Designing a minibinder for a Sphingobacterium outer membrane protein

The target is an outer membrane protein beta-barrel domain-containing protein from Sphingobacterium.

Target sequence: MKKLFITTLMAIAFAGTSFAQTNTDVEAQVENHQFAYNLLTNLSYEKGIGKKTTLRLSGPIAGGVLYRSSSITINDYHYEDSEWGYVIRPALDVQVRHYYDLNKRLRKGKKVAHNSGNYIAGVVAAGGPSILKSDNVYVPDFSLVLGAMWGIQRNYGKRFMMNVGIGPGVSFYDGISEFTFVGGVTLGFRLGK

Starting binder: EEPIIVEIKYREYRYFFQFLNFHKYSEVRFKDNKTLEKHFKIVEYLKEESGGNVEVKIEFFIF

Here is the predicted structure of the unmutated complex.
């Protein structure tokens, strides 16, 4: 009997704590779930894991185009060569984002819906063997990137989403490590509600 | 005696589907740059032939 009573009190206290958390949500907070299609071949999911913290997953296909040009001019002599390359490969991106300006944006009357705010993030990304590539391009069979970035997410109109971010990282491939930047520009369209 | 003026311009651009997504392609690259290597060899040849009387300008832009 005493053990059952203590268990019941702990369950009631836990339930009461849950209700109190709900009643104290007077600040801006991230969305519980957010799906997006990002141009051209990316799908993303952002899950609220804290009041201002999310876990974001994206993939499955990354693609790109490479261009280079080299010219030499010797007094009046000019020679130029240029070439294009392309790659399509499987890729996944995982981020833990902390949106640090949501309350400030809310107080200023700015949009905070759909995780519209500035953030810092830890980034883990992985790439696999190329699905398709030009012959003049090298793609490792596996690569891993670890990094951190500062970013800006904005939502305009009904479904348009923009992300801009940059930060330092390290790329691991073929048994070597190499400094890199993480981030970039992402244009997306929210899916669902 | 005017020096031999040599100018090398090299530009490389990487454009990704999510537009400037740096971390997905830092390890993806052109396999070699035989043309740029050839241009450096030409500069070395001109220096040897001219006794070092070569003015070299090199512009690199990798984005």
């Amino acid at each position: 009997m005493k053990k059952l009573f203590i268990t019941t009190l702990m369950a009631i206290a836990f339930a009461g704590t849950s209700f109190a958390q709900t009643n104290t949500d007077v600040e801006a907070q991230v969305e519980n779930h957010q799906f997006a299609y990002n141009l051209l071949t990316n799908l993303s999911y952002e899950k609220g894991i804290g009041k201002k913290t999310t876990l974001r997953l994206s993939g499955p296909i990354a693609g790109g185009v490479l261009y280079r040009s080299s010219s030499i001019t010797i007094n009046d002599y000019h020679y130029e060569d240029s070439e294009w390359g392309y790659v399509i490969r499987p890729a996944l991106d995982v981020q833990v984002r902390h949106y640090y300006d949501l309350n400030k944006r809310l107080r200023k009357g700015k949009k905070v819906a759909h995780n519209s705010g500035n953030y810092i993030a830890g980034v883990v990304a992985a790439g696999g063997p190329s699905i398709l590539k030009s012959d003049n391009v090298y793609v490792p069979d596996f690569s891993l990137v670890l990094g951190a970035m500062w970013g800006i997410q904005r939502n305009y109109g009904k479904r348009f989403m923009m992300n801009v971010g940059i930060g330092p990282g390290v790329s691991f491939y073929d048994g070597i490590s190499e400094f890199t930047f993480v981030g970039g520009v992402t244009l997306g369209f929210r899916l669902g509600k | 005696e005017e020096p031999i003026i040599v100018e090398i311009k090299y530009r490389e651009y990487r454009y990704f589907f999510q537009f400037l997504n740096f971390h997905k392609y830092s390890e993806v690259r052109f396999k070699d740059n035989k043309t740029l290597e050839k241009h450096f060899k030409i500069v070395e040849y001109l220096k040897e032939e001219s006794g070092g009387n070569v003015e070299v300008k090199i512009e690199f832009f990798i984005f």

Every structure and binding outcome here comes from computation, not measurement.

1. What are V6S, R14T and F22I together likely to do to binding? In the parent (the best design so far), strand residues V6 and R14 rest on target I72 and L66, while loop residue F22 lies against target F181 and pairs backbones with G183. They likely diminish it. T14 keeps its contact, but S6 and I22 only graze the target. Lost hydrophobic packing is a plausible cause, though no single substitution can be blamed.

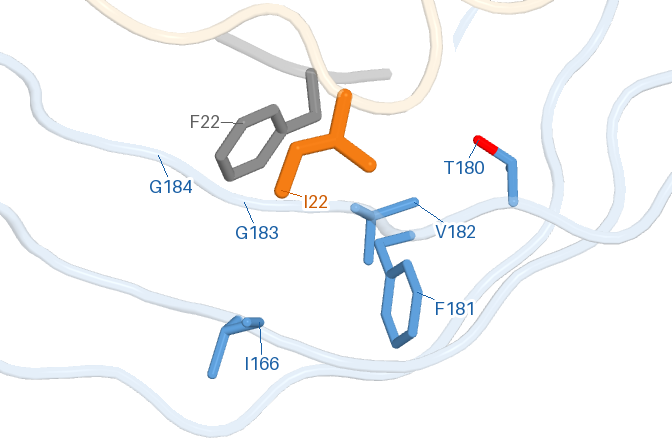
F22I near target F181, V182 and G183, with the old side chain gray, the new one orange and target residues blue. Here and below, any dashes link polar atoms that lie close in one sampled model; the text follows the consensus of the predictions, so the two can differ.

2. If we swap in I4Q, where the binder's first strand just brushes target I74 and N75, does it hold on any differently? Yes, its predicted hold weakens. Q4 makes no lasting contact and the pose shifts: target N75 pairs with binder E7 instead of I5, and binder V6 leaves target I72. The isoleucine may help keep the strands in register.

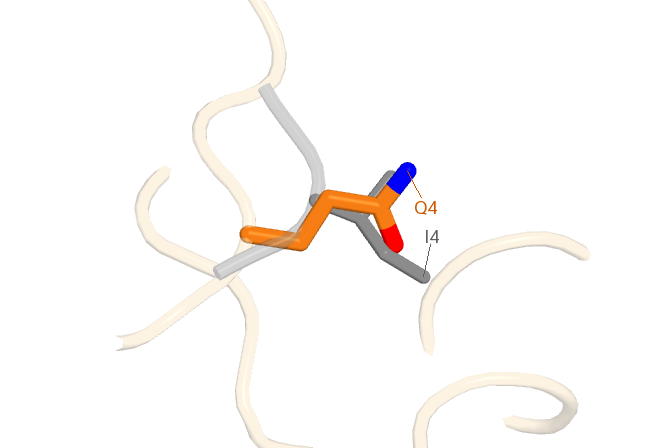
I4Q, with the old binder laid onto the new pose and no target residue close enough to draw.

3. Binder strand residue R14 leans on target L66, so is R14W an upgrade or a downgrade? Neither; it is a predicted sideways move. W14 leans on the same leucine, suggesting that arginine's hydrocarbon stem already serves well enough.

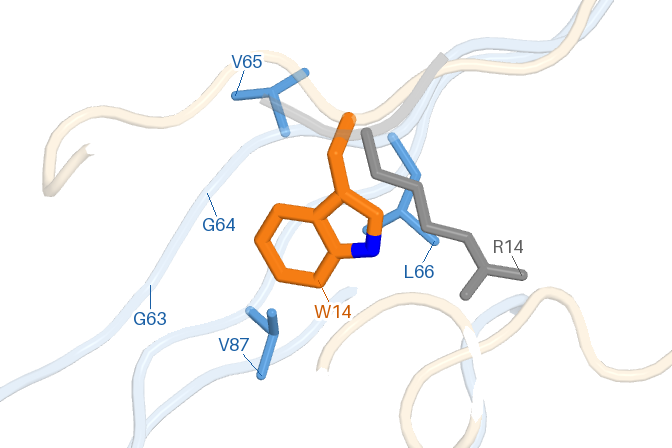
R14W beside target V65, L66 and V87.

4. Binder loop residue H23 hydrogen-bonds to target D93, F181 and G183 and touches V182. Is it true that H23F would leave binding unaffected? Yes, essentially, in the prediction. F23 settles against target I166 and F181, and binder L20 reaches target V185, so nonpolar packing may offset the lost hydrogen bonds.

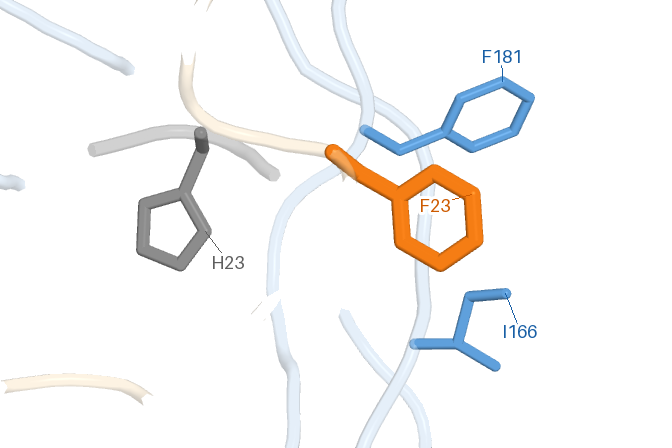
H23F near target I166 and F181, with the old binder laid onto the new pose.

5. What are E7L, K31Q and D32W likely to do to binding? Binder E7 pairs backbones with target T73. In the loop, K31 lies along target D135 to Y138, near the like-charged K133, and D32's backbone bonds to target R68. Likely nothing. L7 keeps the pairing, Q31 sheds the like-charge encounter and bonds to R68 through its backbone, and W32 hardly reaches R68. Small gains and losses may cancel.

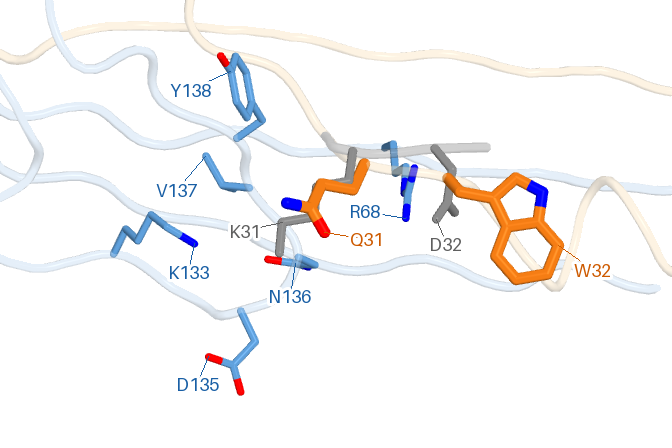
K31Q and D32W near target R68, K133 and N136.

6. With E7K, at the strand position paired with target T73, does the binder hold on any differently? Yes, predicted binding falls sharply, and no reliable pose emerges. The charge reversal may matter, but the parent's backbone-only contact does not explain the loss.

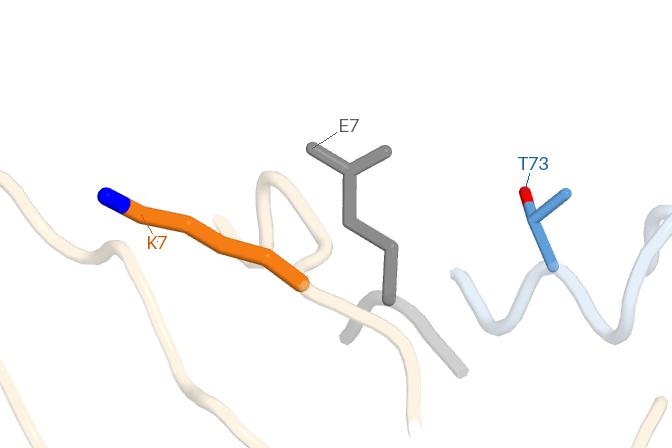
E7K near target T73, with the mutant laid onto the parent's pose.

7. Is D32Y, at the loop residue whose backbone bonds to target R68, an upgrade or a downgrade? Neither, by prediction. Y32 keeps that bond, which needs no particular side chain. Elsewhere, binder K24 gains a salt bridge to target D93, without evident benefit.

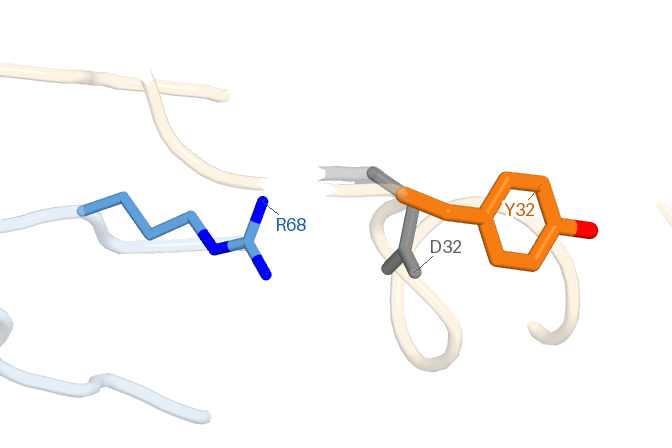
D32Y beside target R68.

8. Is it true that R11E, Q18F and K24T would leave binding unaffected? Binder R11 pairs backbones with target S69; in the loop, Q18 touches target N42 and K24 skims N42, A62 and R89. Yes, computed binding is essentially unchanged. E11 stays paired, F18 meets target V185, and T24 bonds to T180 and F181. Binder F17 loses target L40 and G63, perhaps offsetting those gains.

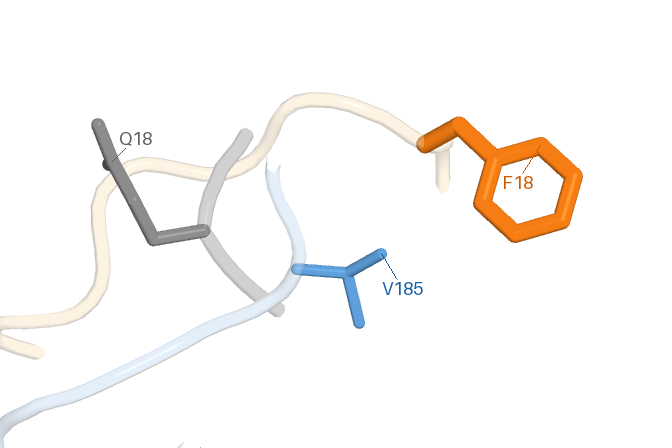
Q18F near target V185, with the old binder laid onto the new pose.

9. What are I5E, Q18D and F19Y likely to do to binding? Binder I5 pairs backbones with target N75, while loop residues Q18 and F19 touch target N42 and V185. They likely enhance it, and this mutant becomes the parent. E5 keeps the pairing, D18 only brushes the area around N42, and Y19 rests on target G183. These contacts do not explain the gain or single out one substitution.

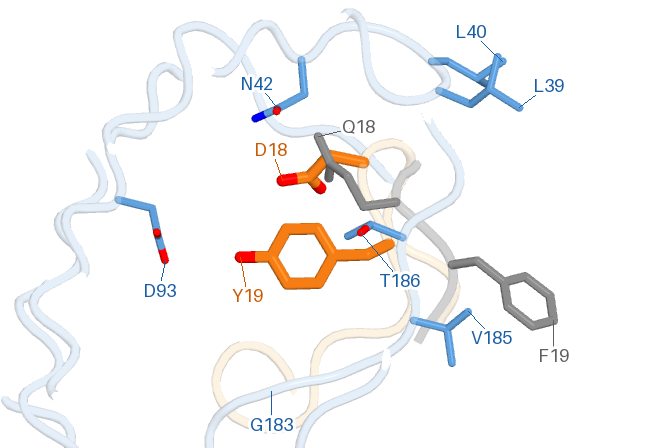
Q18D and F19Y near target N42, G183 and V185.

10. If we swap in E7A, N21R and E27K, does the binder hold on any differently? Binder E7 pairs with target T73, N21 grazes G183, and loop residue E27 forms a salt bridge with target R89 and hydrogen bonds with S143 and S171. Not really; the prediction stays about level. A7 remains paired and R21 peripheral, while K27 bridges to target E178 instead. With both charges nearby, the target may accommodate either sign here.

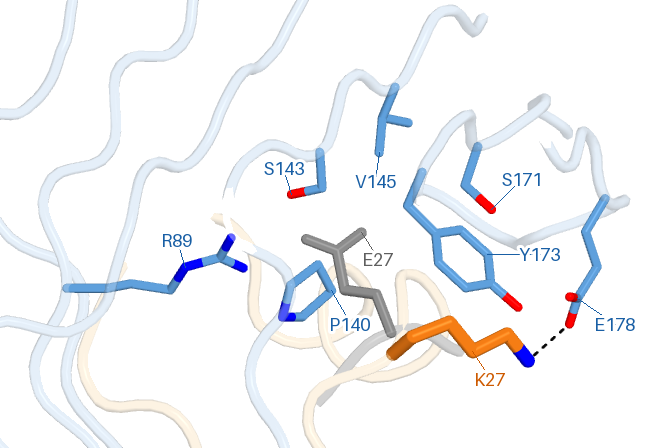
E27K among target R89, Y173 and E178.

11. Is E7Q, again opposite target T73, an upgrade or a downgrade? It is predicted to be neither. Q7 preserves the backbone pairing. Since mutants carrying leucine or alanine here also hold level, the negative charge seems dispensable.

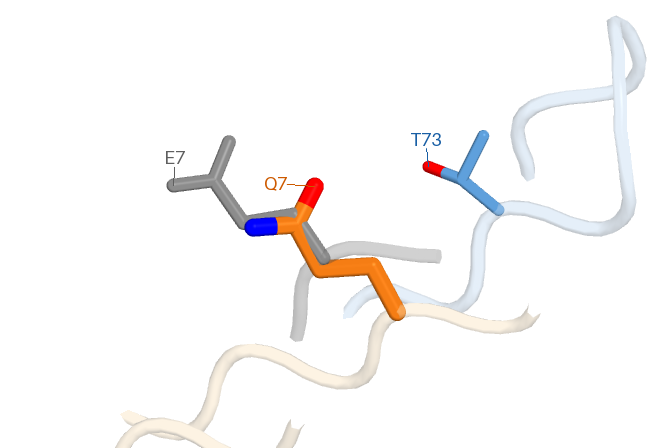
E7Q beside target T73.

12. Is it true that the loop substitutions F22L, R29W and K31S would leave binding unaffected? In the parent, F22 touches target I166, R29 pairs backbones with Y138, and K31 with N136. Yes, modelled binding stays much the same. L22 keeps I166 and pairs with target G183, W29 adds packing on target Y173, and S31 makes lighter contact. Both existing backbone pairings survive, which may explain the tolerance.

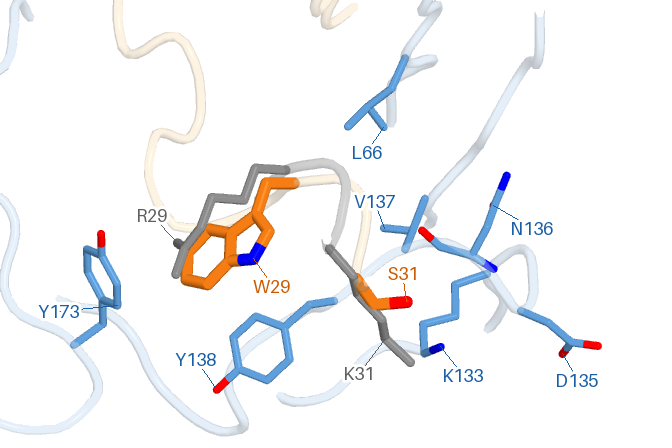
K31S and R29W near target N136, Y138 and Y173.

13. What are D18N, F22K and V28I likely to do to binding? In the binder's loop, D18 skims the area around target N42, F22 rests on I166, and V28 sits against V87 and V139. They likely diminish it greatly, leaving no trustworthy pose. Lysine beside hydrophobic I166 is a reasonable suspect, but its effect is not isolated.

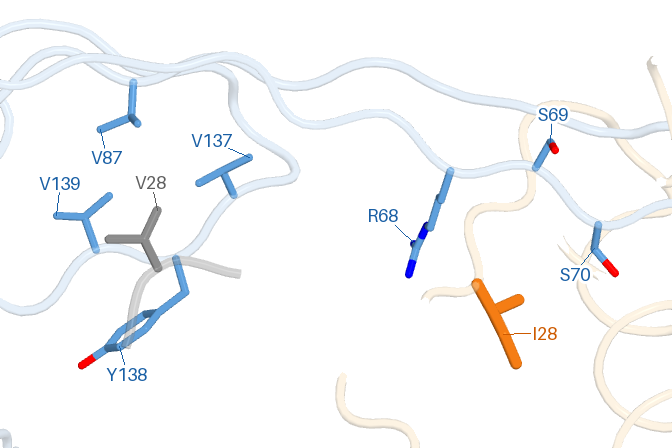
V28I near target V87 and V139, with the mutant laid onto the parent's pose.

14. Binder helix residue H39 hydrogen-bonds to target S70 and lies against S70, S71 and I72. With H39N, does the binder hold on any differently? Yes, it is predicted to hold on better, and this mutant becomes the parent. N39 touches only I72, while binder N21, V28 and F30 gain contacts with target G183, R89 and G85, respectively. The smaller side chain may let the loop seat more closely.

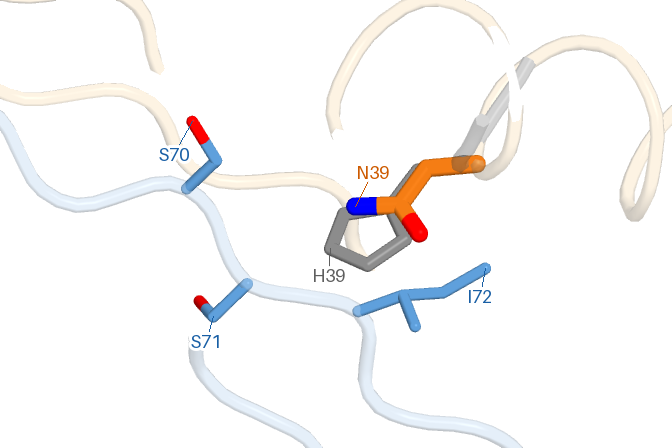
H39N beside target S70, S71 and I72, with the old binder laid onto the new pose.

15. Is S26A, at a binder loop position with no consistent target contact, an upgrade or a downgrade? It is a large predicted downgrade, with no dependable pose. The contacts offer no explanation, though the serine may influence the loop's shape.

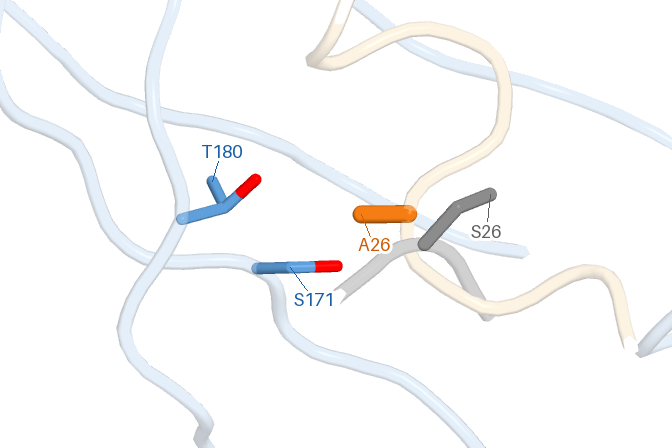
S26A near target S171 and T180.

16. Is it true that K24Y, S26A and V28I together would leave binding unaffected? In the parent's loop, K24 grazes target T180, S26 has no steady partner, and V28 nestles against target V87, R89 and V139. Yes, essentially no change is predicted. Y24 packs against target A62, A91 and A125, A26 meets E178, and I28 adds L66. The extra packing may compensate for S26A, whose cost evidently depends on its neighbours.

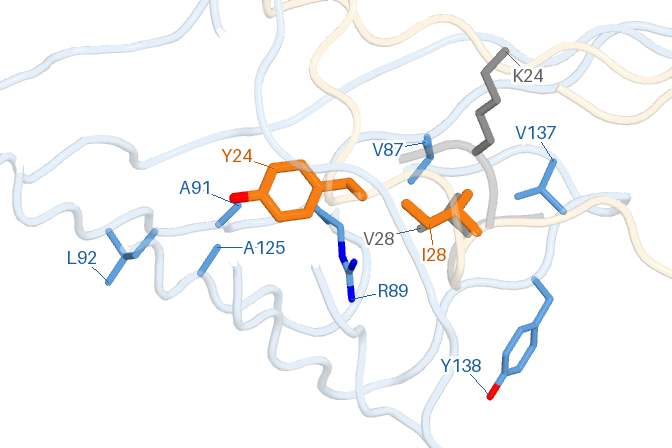
V28I and K24Y near target V87, R89, A91 and A125.

17. What are Y15M, F16L and F30H likely to do to binding? Binder strand residue Y15 pairs with and rests on target V65, F16 covers G64 and V87, and loop residue F30 fills a patch including L66 to R68, E83 to G85, N136 and V137. They likely diminish it. M15 keeps only the backbone pairing, L16 loses steady contact, and H30 covers less of the patch. Large aromatic rings probably suit this surface, though their individual contributions are unresolved.

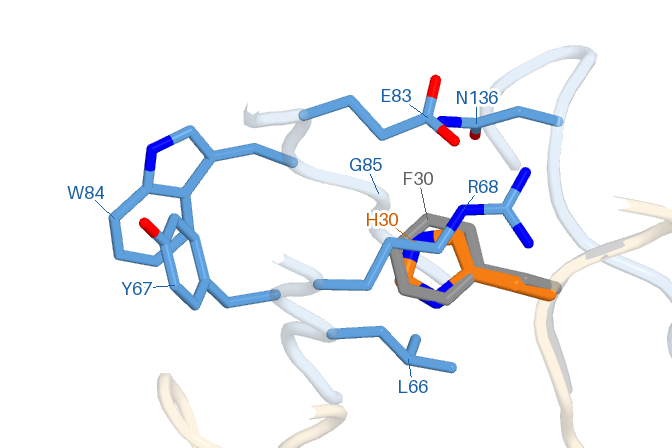
F30H near target L66, R68, W84 and N136.

18. If we swap in K24Y alone, where the binder's loop grazes target T180, does it hold on any differently? Not really; predicted binding is about as before. Y24 bonds to T180 through its backbone, without the alanine contacts of mutant 16, so that packing seems to need the accompanying substitutions.

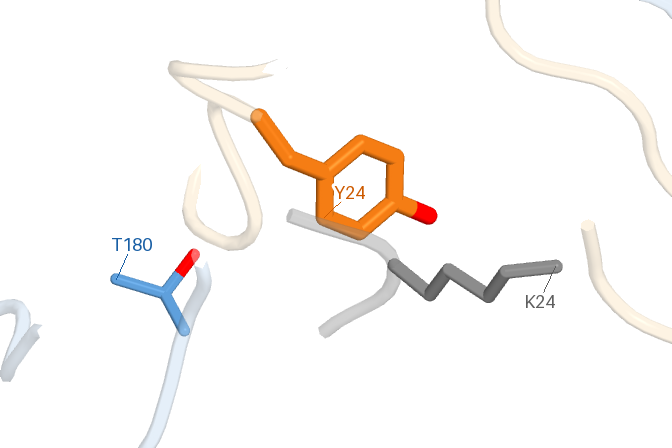
K24Y beside target T180, with the old binder laid onto the new pose.

The best design overall is mutant 14, carrying I5E, Q18D, F19Y and H39N. Its interface is confidently modelled, and its predicted binding is far better than the starting binder's.

Final binder: EEPIEVEIKYREYRYFFDYLNFHKYSEVRFKDNKTLEKNFKIVEYLKEESGGNVEVKIEFFIF

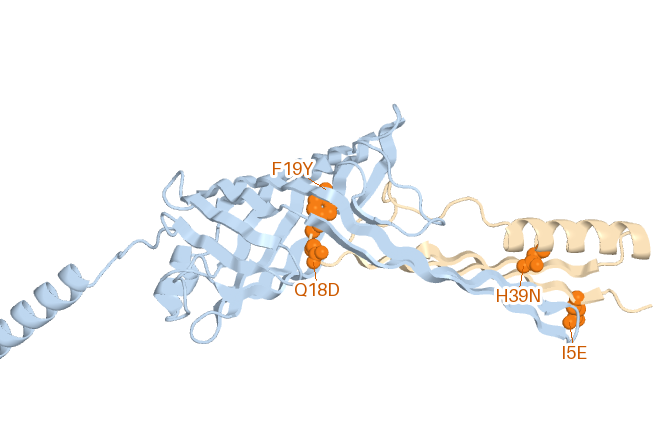
The final complex, with the target pale blue, the binder pale orange and side chains that differ from the start as orange spheres.

The predictions favor a binder whose strand, at odd positions from 5 to 17, pairs backbones with target N75 back to G63. Side chains at binder 7, 11 and 14 have some freedom. Hydrophobic V6, I8, I42 and L46 cover target I72 and I74, and nearby position 39 does better with asparagine than histidine.

They also favor keeping aromatics at binder 15, 16 and 30, nonpolar residues at 22 and 28, and the backbone pairing of 29 and 31 with target Y138 and N136. E5, D18 and Y19 are supported only as a set. Avoid I4Q, E7K and S26A on its own, and be wary of lysine at 22 or of stripping hydrophobic packing from several positions at once.